# Mutants of an antibody Fv against a GGDEF domain-containing protein

The target is a GGDEF domain-containing protein from Oscillospiraceae, possibly a single domain of it.

Target sequence: MKSWLHEKAQNAAPDDTAMVLRTDMGGLKAINDTFGHAEGDYGIRTVSNVVQSITSNDEICVRTGGDEFCLIGIGKYADDEPQRRTERFLKTLEAVGRSPDKPYEITASIGWASAPYSENVVSELLKTADERMYENKLMRKKNRI

Starting Fv: VH: QVQLQESGPGLVKPSETLSLTCTVSGFSVSKHFLHWVRQAPGKGLEWLGVIFPNRDTFYNTPFTSRLTISVDTSKNQFSLKLSSVTAADTAVYYCARTRGTAFDHWGQGTLVTVSS VL: EIVLTQSPDFQSVTPKEKVTITCRASQSLYEFLHWYQQKPDQSPKLLIKHASTLESGIPSRFSGSGSGTDFTLTINSLEAEDAATYYCQQLYDLPATFGQGTKLEIK

Structure prediction before any mutation:
């Protein structure tokens, strides 16, 4: 991540946008406790694959924790690009995360942030996206018992 | 500049409905978690409930049957209704927002007294 | 529901002393614990978020530490204006909860 950011910073255009999406797999502890760590690992790999499927060649996808991932991009993005990526992530995850062979659904929480590129903006966007991901997690928790 | 301000009657009769409005400036009510918190005289802070950007709500357990939180996007306001009030509902009522999980901005508070 | 228990409930303190207030959570919050100051007749004011991150505009004499279930707010070299009630708070899970408060008075 740091070396990629340094290379992108050296090549960034004055009017580039930085974009960050962060994800967190839902219910990992429950899947591990009920079905075992192999099933939890399957869930983590599923979320990872979906994040990678929405990541372009000019962007980076990073695993930031056991069940957390982020997508980082610096380039020309329309104002609604982060939202379109989020919608694509959720739609793809719904499709692949509901297997008839599994007694559970693979879900995730997601948050995003974007701003005009400047030095150190990515660290601020990572914090904002993390806050928004956690807000999404709380909204999803209210729908569970 | 972010601001929240409570408004509504300072005196409510027992068994009636307490109704308050929070007027917001500097941000959109449609983009944040919006909360009501109260504080009885000389007591601590008590969280009442939240309304989410998608307009879903979550109410603290003691209030689930009496509390309604709603949003008026056109006025950039959100509201509290607490039905069937008693003297135990006398408190300063705050509207507030969270960013992430922390309450970063609060209204000034409004005292509501429940008395015959 | 996550219970937050503060200690002490009340403390009378001489200016320039170090003050320590604790908050214990009934389950792990990781770092998702926040501290507020409330002066008489005022609304609460965010001091510290995520256990240790000082909010913009808050004097550096305030600091926070801890994670999991045990958290501490420290005021180094207390000033007269720090007389207030202090609360810890979580929204790690719903419902949001506050500690019962710690009232600081100046001798």
């Amino acid at each position: 991540m740091k070396s990629w950011l340094h290379e992108k910073a050296q090549n960034a255009a004055p009017d580039d946008t930085a974009m960050v999406l962060r994800t967190d797999m839902g219910g990992l502890k429950a899947i591990n406790d009920t079905f075992g760590h192999a099933e939890g690992d399957y869930g983590i790999r599923t979320v990872s694959n979906v994040v990678q499927s929405i990541t372009s060649n000019d962007e980076i996808c990073v695993r930031t924790g056991g069940d957390e991932f982020c997508l980082i991009g610096i380039g020309k993005y329309a104002d609604d690009e982060p939202q379109r990526r989020t919608e694509r992530f959720l739609k793809t995850l719904e499709a692949v995360g509901r297997s008839p062979d599994k007694p559970y659904e693979i879900t995730a929480s997601i948050g995003w942030a974007s701003a005009p590129y400047s030095e150190n903006v990515v660290s601020e966007l990572l914090k904002t996206a993390d806050e928004r991901m956690y807000e999404n997690k709380l909204m999803r928790k209210k729908n569970r018992i | 500049q972010v601001q929240l301000q409570e408004s509504g009657p300072g005196l409510v009769k027992p068994s009636e409905t307490l109704s308050l409005t929070c007027t917001v400036s500097g941000f959109s009510v449609s983009k944040h978690f919006l909360h009501w918190v109260r504080q009885a005289p000389g007591k601590g802070l008590e969280w009442l409930g939240v309304i989410f950007p998608n307009r879903d709500t979550f109410y603290n357990t003691p209030f689930t049957s009496r509390l309604t939180i709603s949003v008026d996007t056109s006025k950039n306001q959100f509201s509290l209704k607490l039905s069937s009030v008693t003297a135990a509902d006398t408190a300063v009522y705050y509207c507030a927002r969270t960013r992430g999980t922390a309450f970063d901005h609060w209204g000034q508070g409004t005292l509501v007294t429940v008395s015959s | 529901e996550i219970v937050l228990t503060q200690s002490p409930d009340f403390q009378s303190v001489t200016p320039k002393e170090k003050v320590t207030i604790t908050c214990r959570a009934s389950q792990s919050l990781y770092e998702f614990l926040h501290w507020y100051q409330q002066k008489p007749d005022q609304s609460p004011k965010l001091l510290i978020k995520h256990a240790s991150t000082l909010e913009s505009g808050i004097p550096s004499r305030f600091s926070g530490s801890g994670s999991g279930t045990d958290f501490t707010l420290t005021i180094n070299s207390l000033e007269a204006e720090d007389a207030a009630t202090y609360y810890c708070q979580q929204l790690y899970d719903l419902p949001a909860t506050f500690g019962q408060g710690t009232k600081l008075e100046i001798k």

Every structure and every effect described here is a computational prediction, unconfirmed by experiment. Numbering runs sequentially along each chain and follows no antibody scheme. Binder residues are marked VH or VL, and unmarked residues belong to the target.

The starting design sits on a target helix running through Glu131 to Lys142. VH Phe33 lies against Glu135, Leu138 and Met139. In CDR-H2, VH Phe52 and VH Asn54 also cover Met139, while VH Asp56 forms a salt bridge with Lys142. In CDR-H3, VH Arg99 pairs with Glu131 and the backbone of VH Gly100 hydrogen-bonds to Glu135. VH Thr101, VL Phe32 and VL Tyr92 gather around Tyr134, and VL Leu91 meets Leu138.

Each mutant is made from, and compared with, the best design so far, called the reference.

## 1. VH glycine 100 to glutamate

Predicted binding affinity following the mutation of VH glycine 100 to glutamate turns out far lower. Glycine's backbone hydrogen-bonds to Glu135, whereas the mutant cannot be placed reliably on the target. An acidic side chain probably crowds this close approach and is repelled by Glu131 and Glu135.

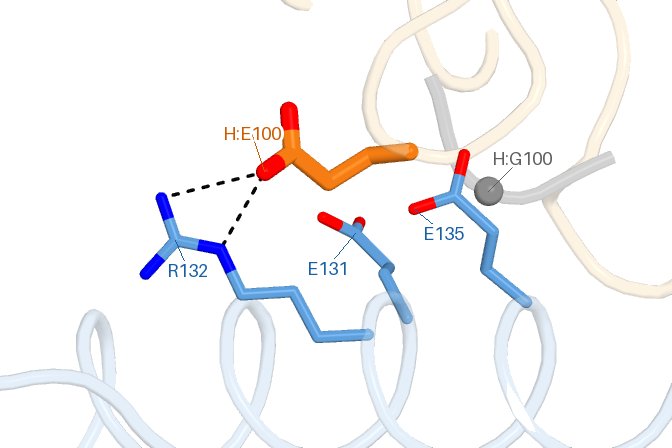
VH glycine 100 to glutamate, with the old residue in gray, the new side chain in orange and target Glu131, Arg132 and Glu135 in blue. Only one of the repeated predictions is pictured each time, with dashes for its possible hydrogen bonds; the discussion ignores those that don't recur across predictions.

## 2. VL leucine 91 to isoleucine

The mutant is VL leucine 91 to isoleucine; predicted target binding is greatly diminished. Leucine rests against Leu138, but with isoleucine the modelled complex is too uncertain to read. The two are equal in size and both hydrophobic, so the likely problem is shape: isoleucine branches next to the backbone, where CDR-L3 may lack room.

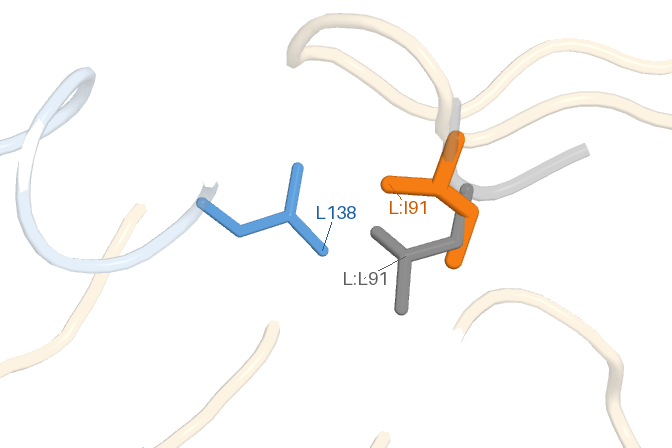
VL leucine 91 to isoleucine, shown with target Leu138.

## 3. VL tyrosine 30 to lysine

Relative to the reference, VL tyrosine 30 to lysine seems to favor complex formation in the prediction. The tyrosine in CDR-L1 has no lasting contact with the target, while lysine forms a salt bridge with Glu68. A long, positive side chain apparently extends the interface to acidic surface beside the helix. This mutant becomes the reference.

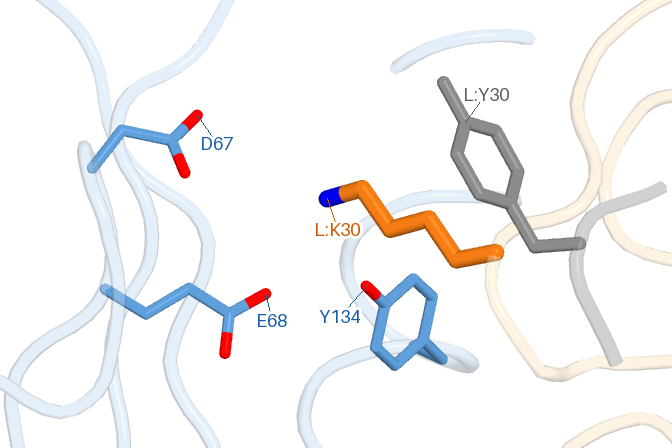
VL tyrosine 30 to lysine, shown with target Asp67, Glu68 and Tyr134.

## 4. VL phenylalanine 32 to lysine

Carrying VL phenylalanine 32 to lysine, the binder is greatly improved in predicted binding over the reference. Phenylalanine leans on Tyr134; lysine keeps that contact and adds a salt bridge with Asp130. VL Lys30 now reaches Asp67 too. Lysine plausibly suits this spot because its hydrocarbon stem can lie along the ring while its charged tip meets the acid. The new reference carries both lysines.

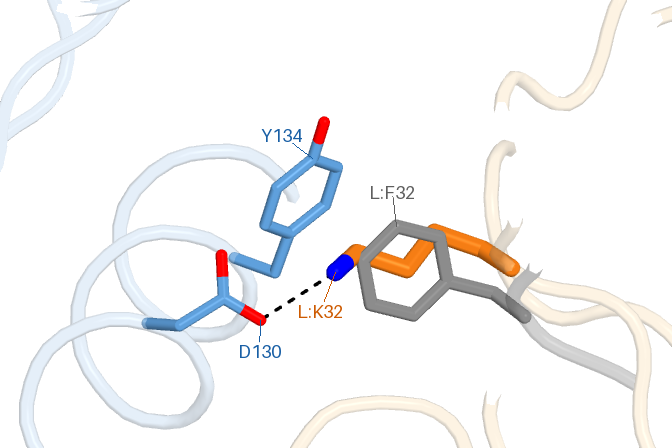
VL phenylalanine 32 to lysine, shown with target Asp130 and Tyr134.

## 5. VH phenylalanine 58 to aspartate

Change VH phenylalanine 58 to aspartate and what you get is essentially no shift in predicted binding. The ring lies against Lys142, which aspartate only grazes despite its opposite charge. VH Asp56 loses its salt bridge with Lys142, and VL Leu94 moves from that lysine to Leu138. These contacts with Lys142 appear to be dispensable or easily offset. The reference stays.

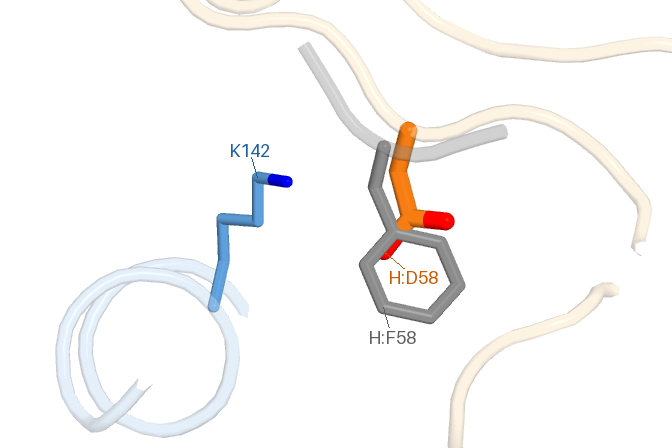
VH phenylalanine 58 to aspartate, shown with target Lys142.

## 6. VL lysine 30 to tyrosine

Returning VL lysine 30 to tyrosine is expected to lower binding to the target. Lysine bridges to Asp67 and Glu68, albeit near the positive Lys137, and tyrosine finds no stable partner. The salt bridges from VL Lys32 to Asp130 and VL Lys49 to Glu131 also disappear. Attraction to the acidic patch seems to outweigh any repulsion from Lys137, and the lysine is kept.

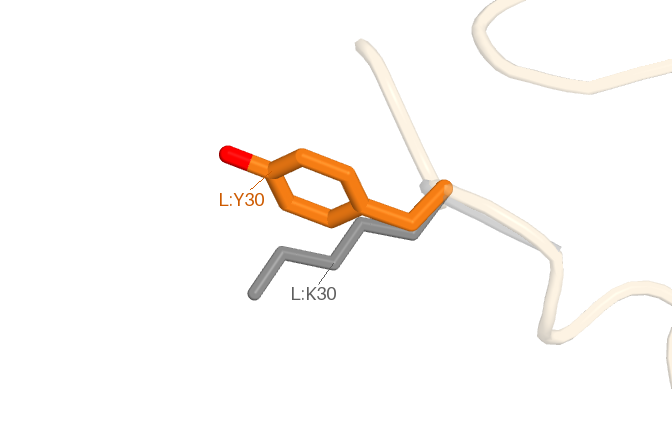
VL lysine 30 to tyrosine, with the old binder overlaid on the new pose and no target residue near enough to draw.

## 7. VL leucine 94 to phenylalanine

Computed affinity following VL leucine 94 to phenylalanine turns out about unchanged. Leucine touches Lys142, while the larger ring spans Leu138 and Lys142. VL Tyr92 gains a backbone hydrogen bond to Tyr134, but VL Lys30 parts from Asp67, Glu68 and the like-charged Lys137. Gains and losses may cancel, and the mutation is not carried forward.

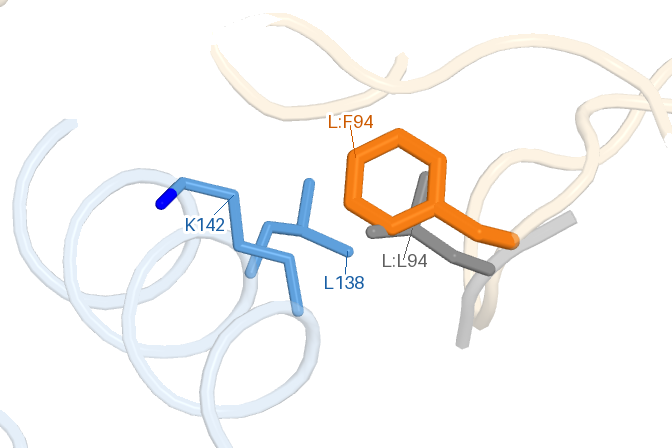
VL leucine 94 to phenylalanine, shown with target Leu138 and Lys142.

## 8. VH threonine 101 to tyrosine

The mutant is VH threonine 101 to tyrosine; modelled target binding is sharply diminished. Threonine sits against Tyr134. Tyrosine contacts Glu131, Tyr134 and Leu138 and hydrogen-bonds to the helix backbone, but the Fv shifts. CDR-H2 picks up contacts with Lys141 and Asn143 as VH Phe52 and VH Asp56 let go of Lys142. The ring is probably too large for the original fit, so its new contacts come at the price of displacing the binder.

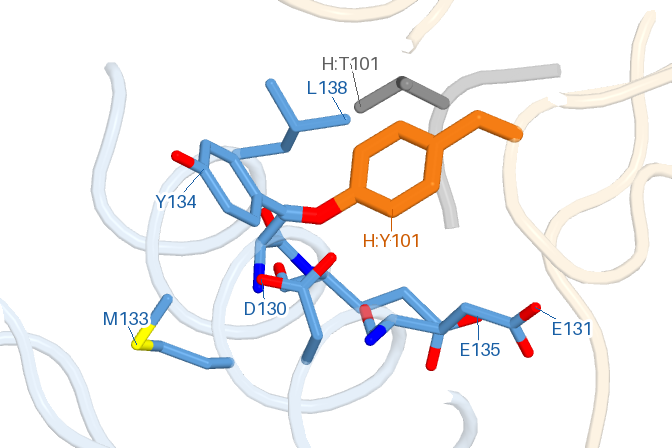
VH threonine 101 to tyrosine, shown with target residues including Glu131, Tyr134, Glu135 and Leu138.

## 9. VH arginine 99 to glutamate

Relative to the reference, VH arginine 99 to glutamate is predicted to disfavor complex formation. Arginine lies along Glu131 and forms a salt bridge with it, whereas glutamate sets a negative charge beside it. The bridges from VL Lys49 to Glu131 and VL Lys30 to Asp67 go as well. Repulsion is the likely cause, and a new contact between VH Pro53 and Met139 does not make up for it.

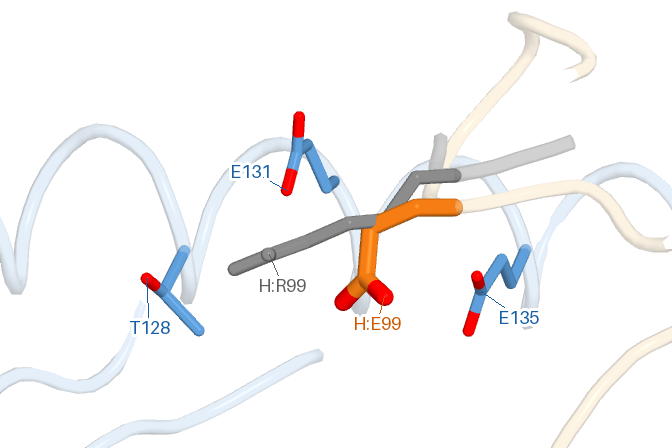
VH arginine 99 to glutamate, shown with target Thr128, Glu131 and Glu135.

## 10. VH threonine 98 to valine

Carrying VH threonine 98 to valine, the binder is severely impaired in predicted binding compared with the reference. Both residues merely brush Glu135, so the contacts do not explain the loss. Valine replaces a hydroxyl with a methyl, and one possibility is that the hydroxyl helps hold CDR-H3 in shape.

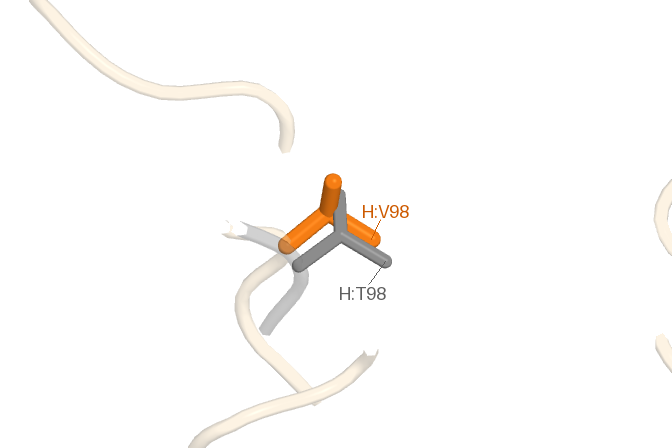
VH threonine 98 to valine, with no target residue near enough to draw.

## 11. VL lysine 30 to tryptophan

Change VL lysine 30 to tryptophan and what you get is a decline in predicted binding. The salt bridges with Asp67 and Glu68 vanish and the indole settles on nothing in the target, although VL Tyr92 gains a backbone hydrogen bond to Tyr134. As with tyrosine, aromatic bulk seems no substitute for positive charge here.

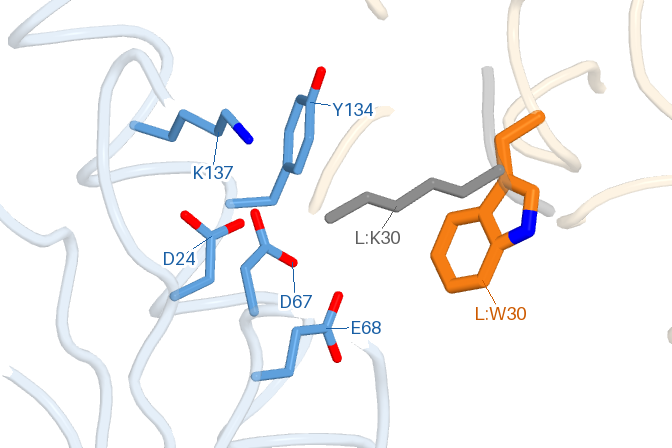
VL lysine 30 to tryptophan, shown with target Asp24, Asp67, Glu68, Tyr134 and Lys137.

## 12. VH phenylalanine 33 to asparagine

Mutating VH phenylalanine 33 to asparagine is expected to lower binding to the target. This CDR-H1 ring covers Glu135, Leu138 and Met139, while asparagine hardly reaches Glu135. Elsewhere, VH Phe52 meets Leu138 and VL His50 meets Glu131, but VL Lys30 loses Asp67 and VL Leu94 loses Lys142. A small polar amide probably leaves the helix's hydrophobic patch poorly covered.

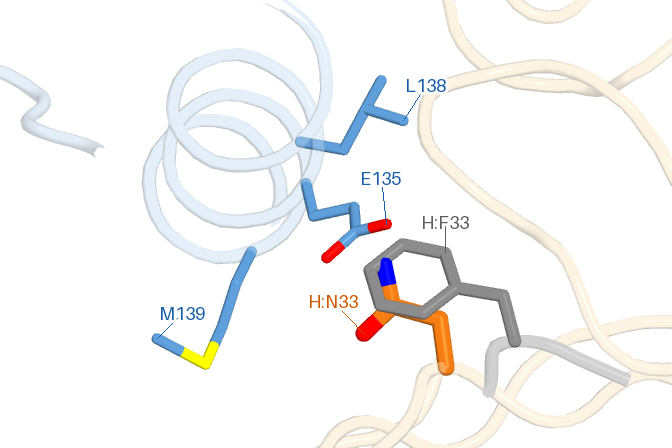
VH phenylalanine 33 to asparagine, shown with target Glu135, Leu138 and Met139.

## 13. VH alanine 102 to valine

Predicted affinity following VH alanine 102 to valine turns out higher. Neither residue makes consistent contact with the target. VL Leu94 trades Lys142 for Leu138, VL Lys30 is no longer close to Lys137, and VL Lys49 loses its bridge to Glu131. These changes offer no clear explanation, though valine may support CDR-H3 from within the Fv. This mutant becomes the reference.

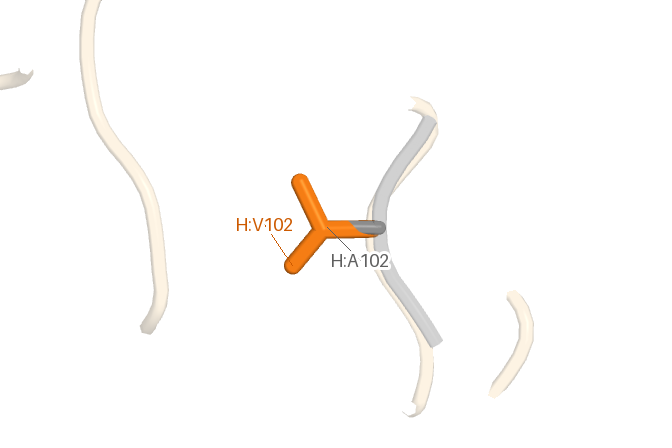
VH alanine 102 to valine, with no target residue near enough to draw.

## 14. VL leucine 94 to aspartate

The mutant is VL leucine 94 to aspartate; computed target binding is diminished. In the current reference, leucine rests on Leu138 and its backbone hydrogen-bonds to Lys141. Aspartate still touches Leu138, but the hydrogen bond is gone. Since phenylalanine is tolerated in the earlier reference, a carboxylate is probably a poor neighbor for this nonpolar surface.

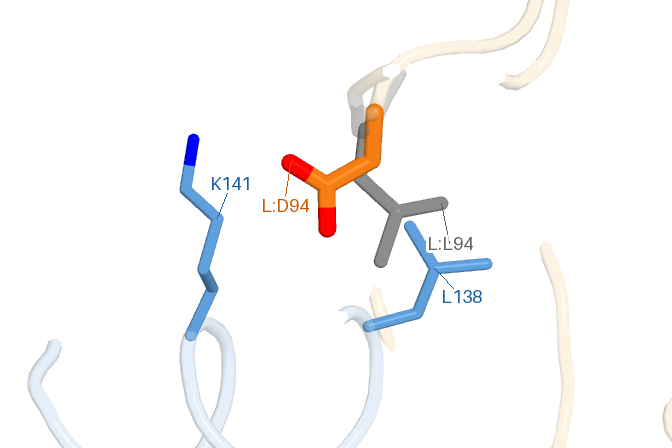
VL leucine 94 to aspartate, shown with target Leu138 and Lys141.

## 15. VH phenylalanine 58 to arginine

Relative to the reference, VH phenylalanine 58 to arginine seems to leave predicted complex formation largely unaffected. Packing against Lys141 and Lys142 gives way to hydrogen bonds with the backbone of Met139 and Lys141. Aromatic, acidic and basic residues fare alike here, suggesting a permissive position. Phenylalanine stays.

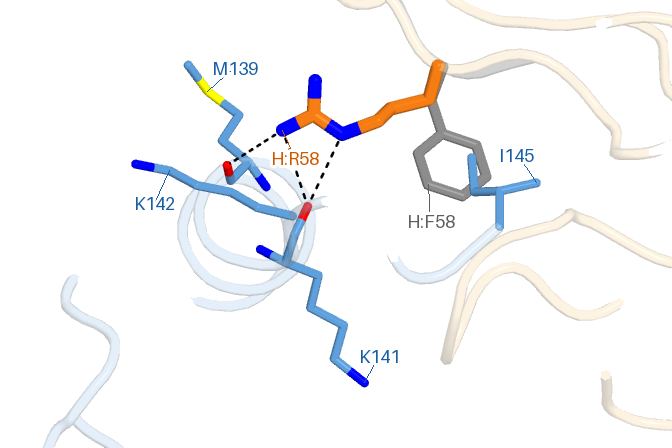
VH phenylalanine 58 to arginine, shown with target Met139, Lys141, Lys142 and Ile145.

## 16. VH arginine 99 to lysine

Carrying VH arginine 99 to lysine, the binder is about level with the reference in predicted binding. Lysine still lies along Glu131 but lacks arginine's salt bridge. Taken with the glutamate mutant, this suggests that packing and a compatible charge matter more than the bridge itself. Arginine is retained.

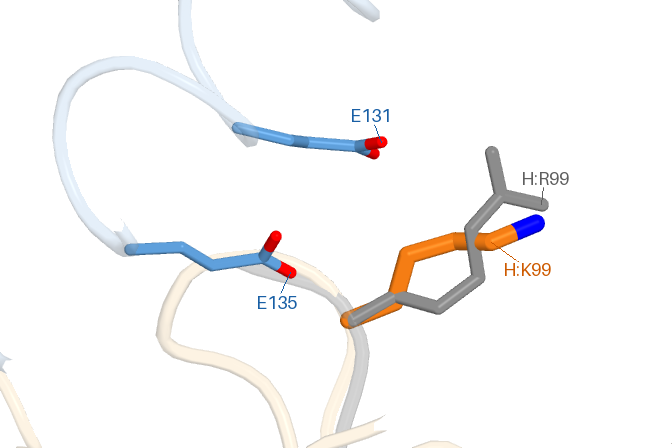
VH arginine 99 to lysine, shown with target Glu131 and Glu135.

## 17. VH threonine 57 to tyrosine

Change VH threonine 57 to tyrosine and what you get is no appreciable shift in predicted binding. Threonine has no regular partner on the target, while tyrosine touches Asn143 and their backbones share a hydrogen bond. Asn143 lies near the end of the target chain, where flexibility may make contacts worth little. The reference stands.

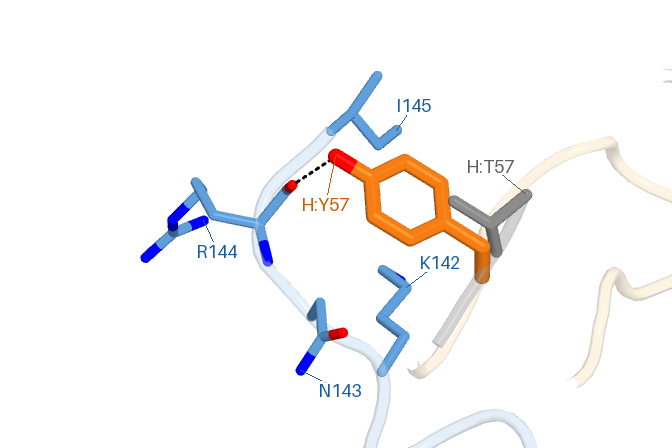
VH threonine 57 to tyrosine, shown with target Lys142, Asn143, Arg144 and Ile145.

## The best design and what the target wants

The best design is mutant 13, which combines VL tyrosine 30 to lysine, VL phenylalanine 32 to lysine and VH alanine 102 to valine. Its predicted binding is far better than that of the start, and its interface is modelled with confidence.

Final Fv: VH: QVQLQESGPGLVKPSETLSLTCTVSGFSVSKHFLHWVRQAPGKGLEWLGVIFPNRDTFYNTPFTSRLTISVDTSKNQFSLKLSSVTAADTAVYYCARTRGTVFDHWGQGTLVTVSS VL: EIVLTQSPDFQSVTPKEKVTITCRASQSLKEKLHWYQQKPDQSPKLLIKHASTLESGIPSRFSGSGSGTDFTLTINSLEAEDAATYYCQQLYDLPATFGQGTKLEIK

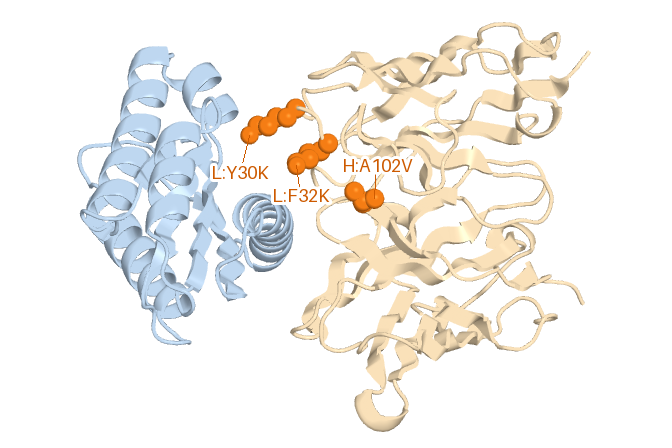
The whole final complex, with the target in pale blue, the binder in pale orange and the side chains that differ from the start as orange spheres.

The predictions favor positive side chains facing the target's acidic surface. In the final design, VL Lys30 bridges to Asp24, Asp67 and Glu68, and VL Lys32 pairs with Asp130 while lying on Tyr134. Opposite Glu131, either arginine or lysine serves at VH position 99.

Over Leu138 and Met139 they favor well-fitted nonpolar groups: phenylalanine at VH 33, leucine at VL 91, and leucine or phenylalanine at VL 94. CDR-H3 does best with glycine at VH 100 and threonine at VH 101 against the helix, plus threonine at VH 98 and valine at VH 102, which probably act indirectly. VH 57 and 58 tolerate the changes tried without benefiting from them.

The predictions argue against acidic residues at VH 99, VH 100 and VL 94, aromatics in place of the CDR-L1 lysines, a small polar residue at VH 33, and bulk at VH 101. They also urge caution with conservative swaps, since isoleucine at VL 91 and valine at VH 98 are among the costliest changes.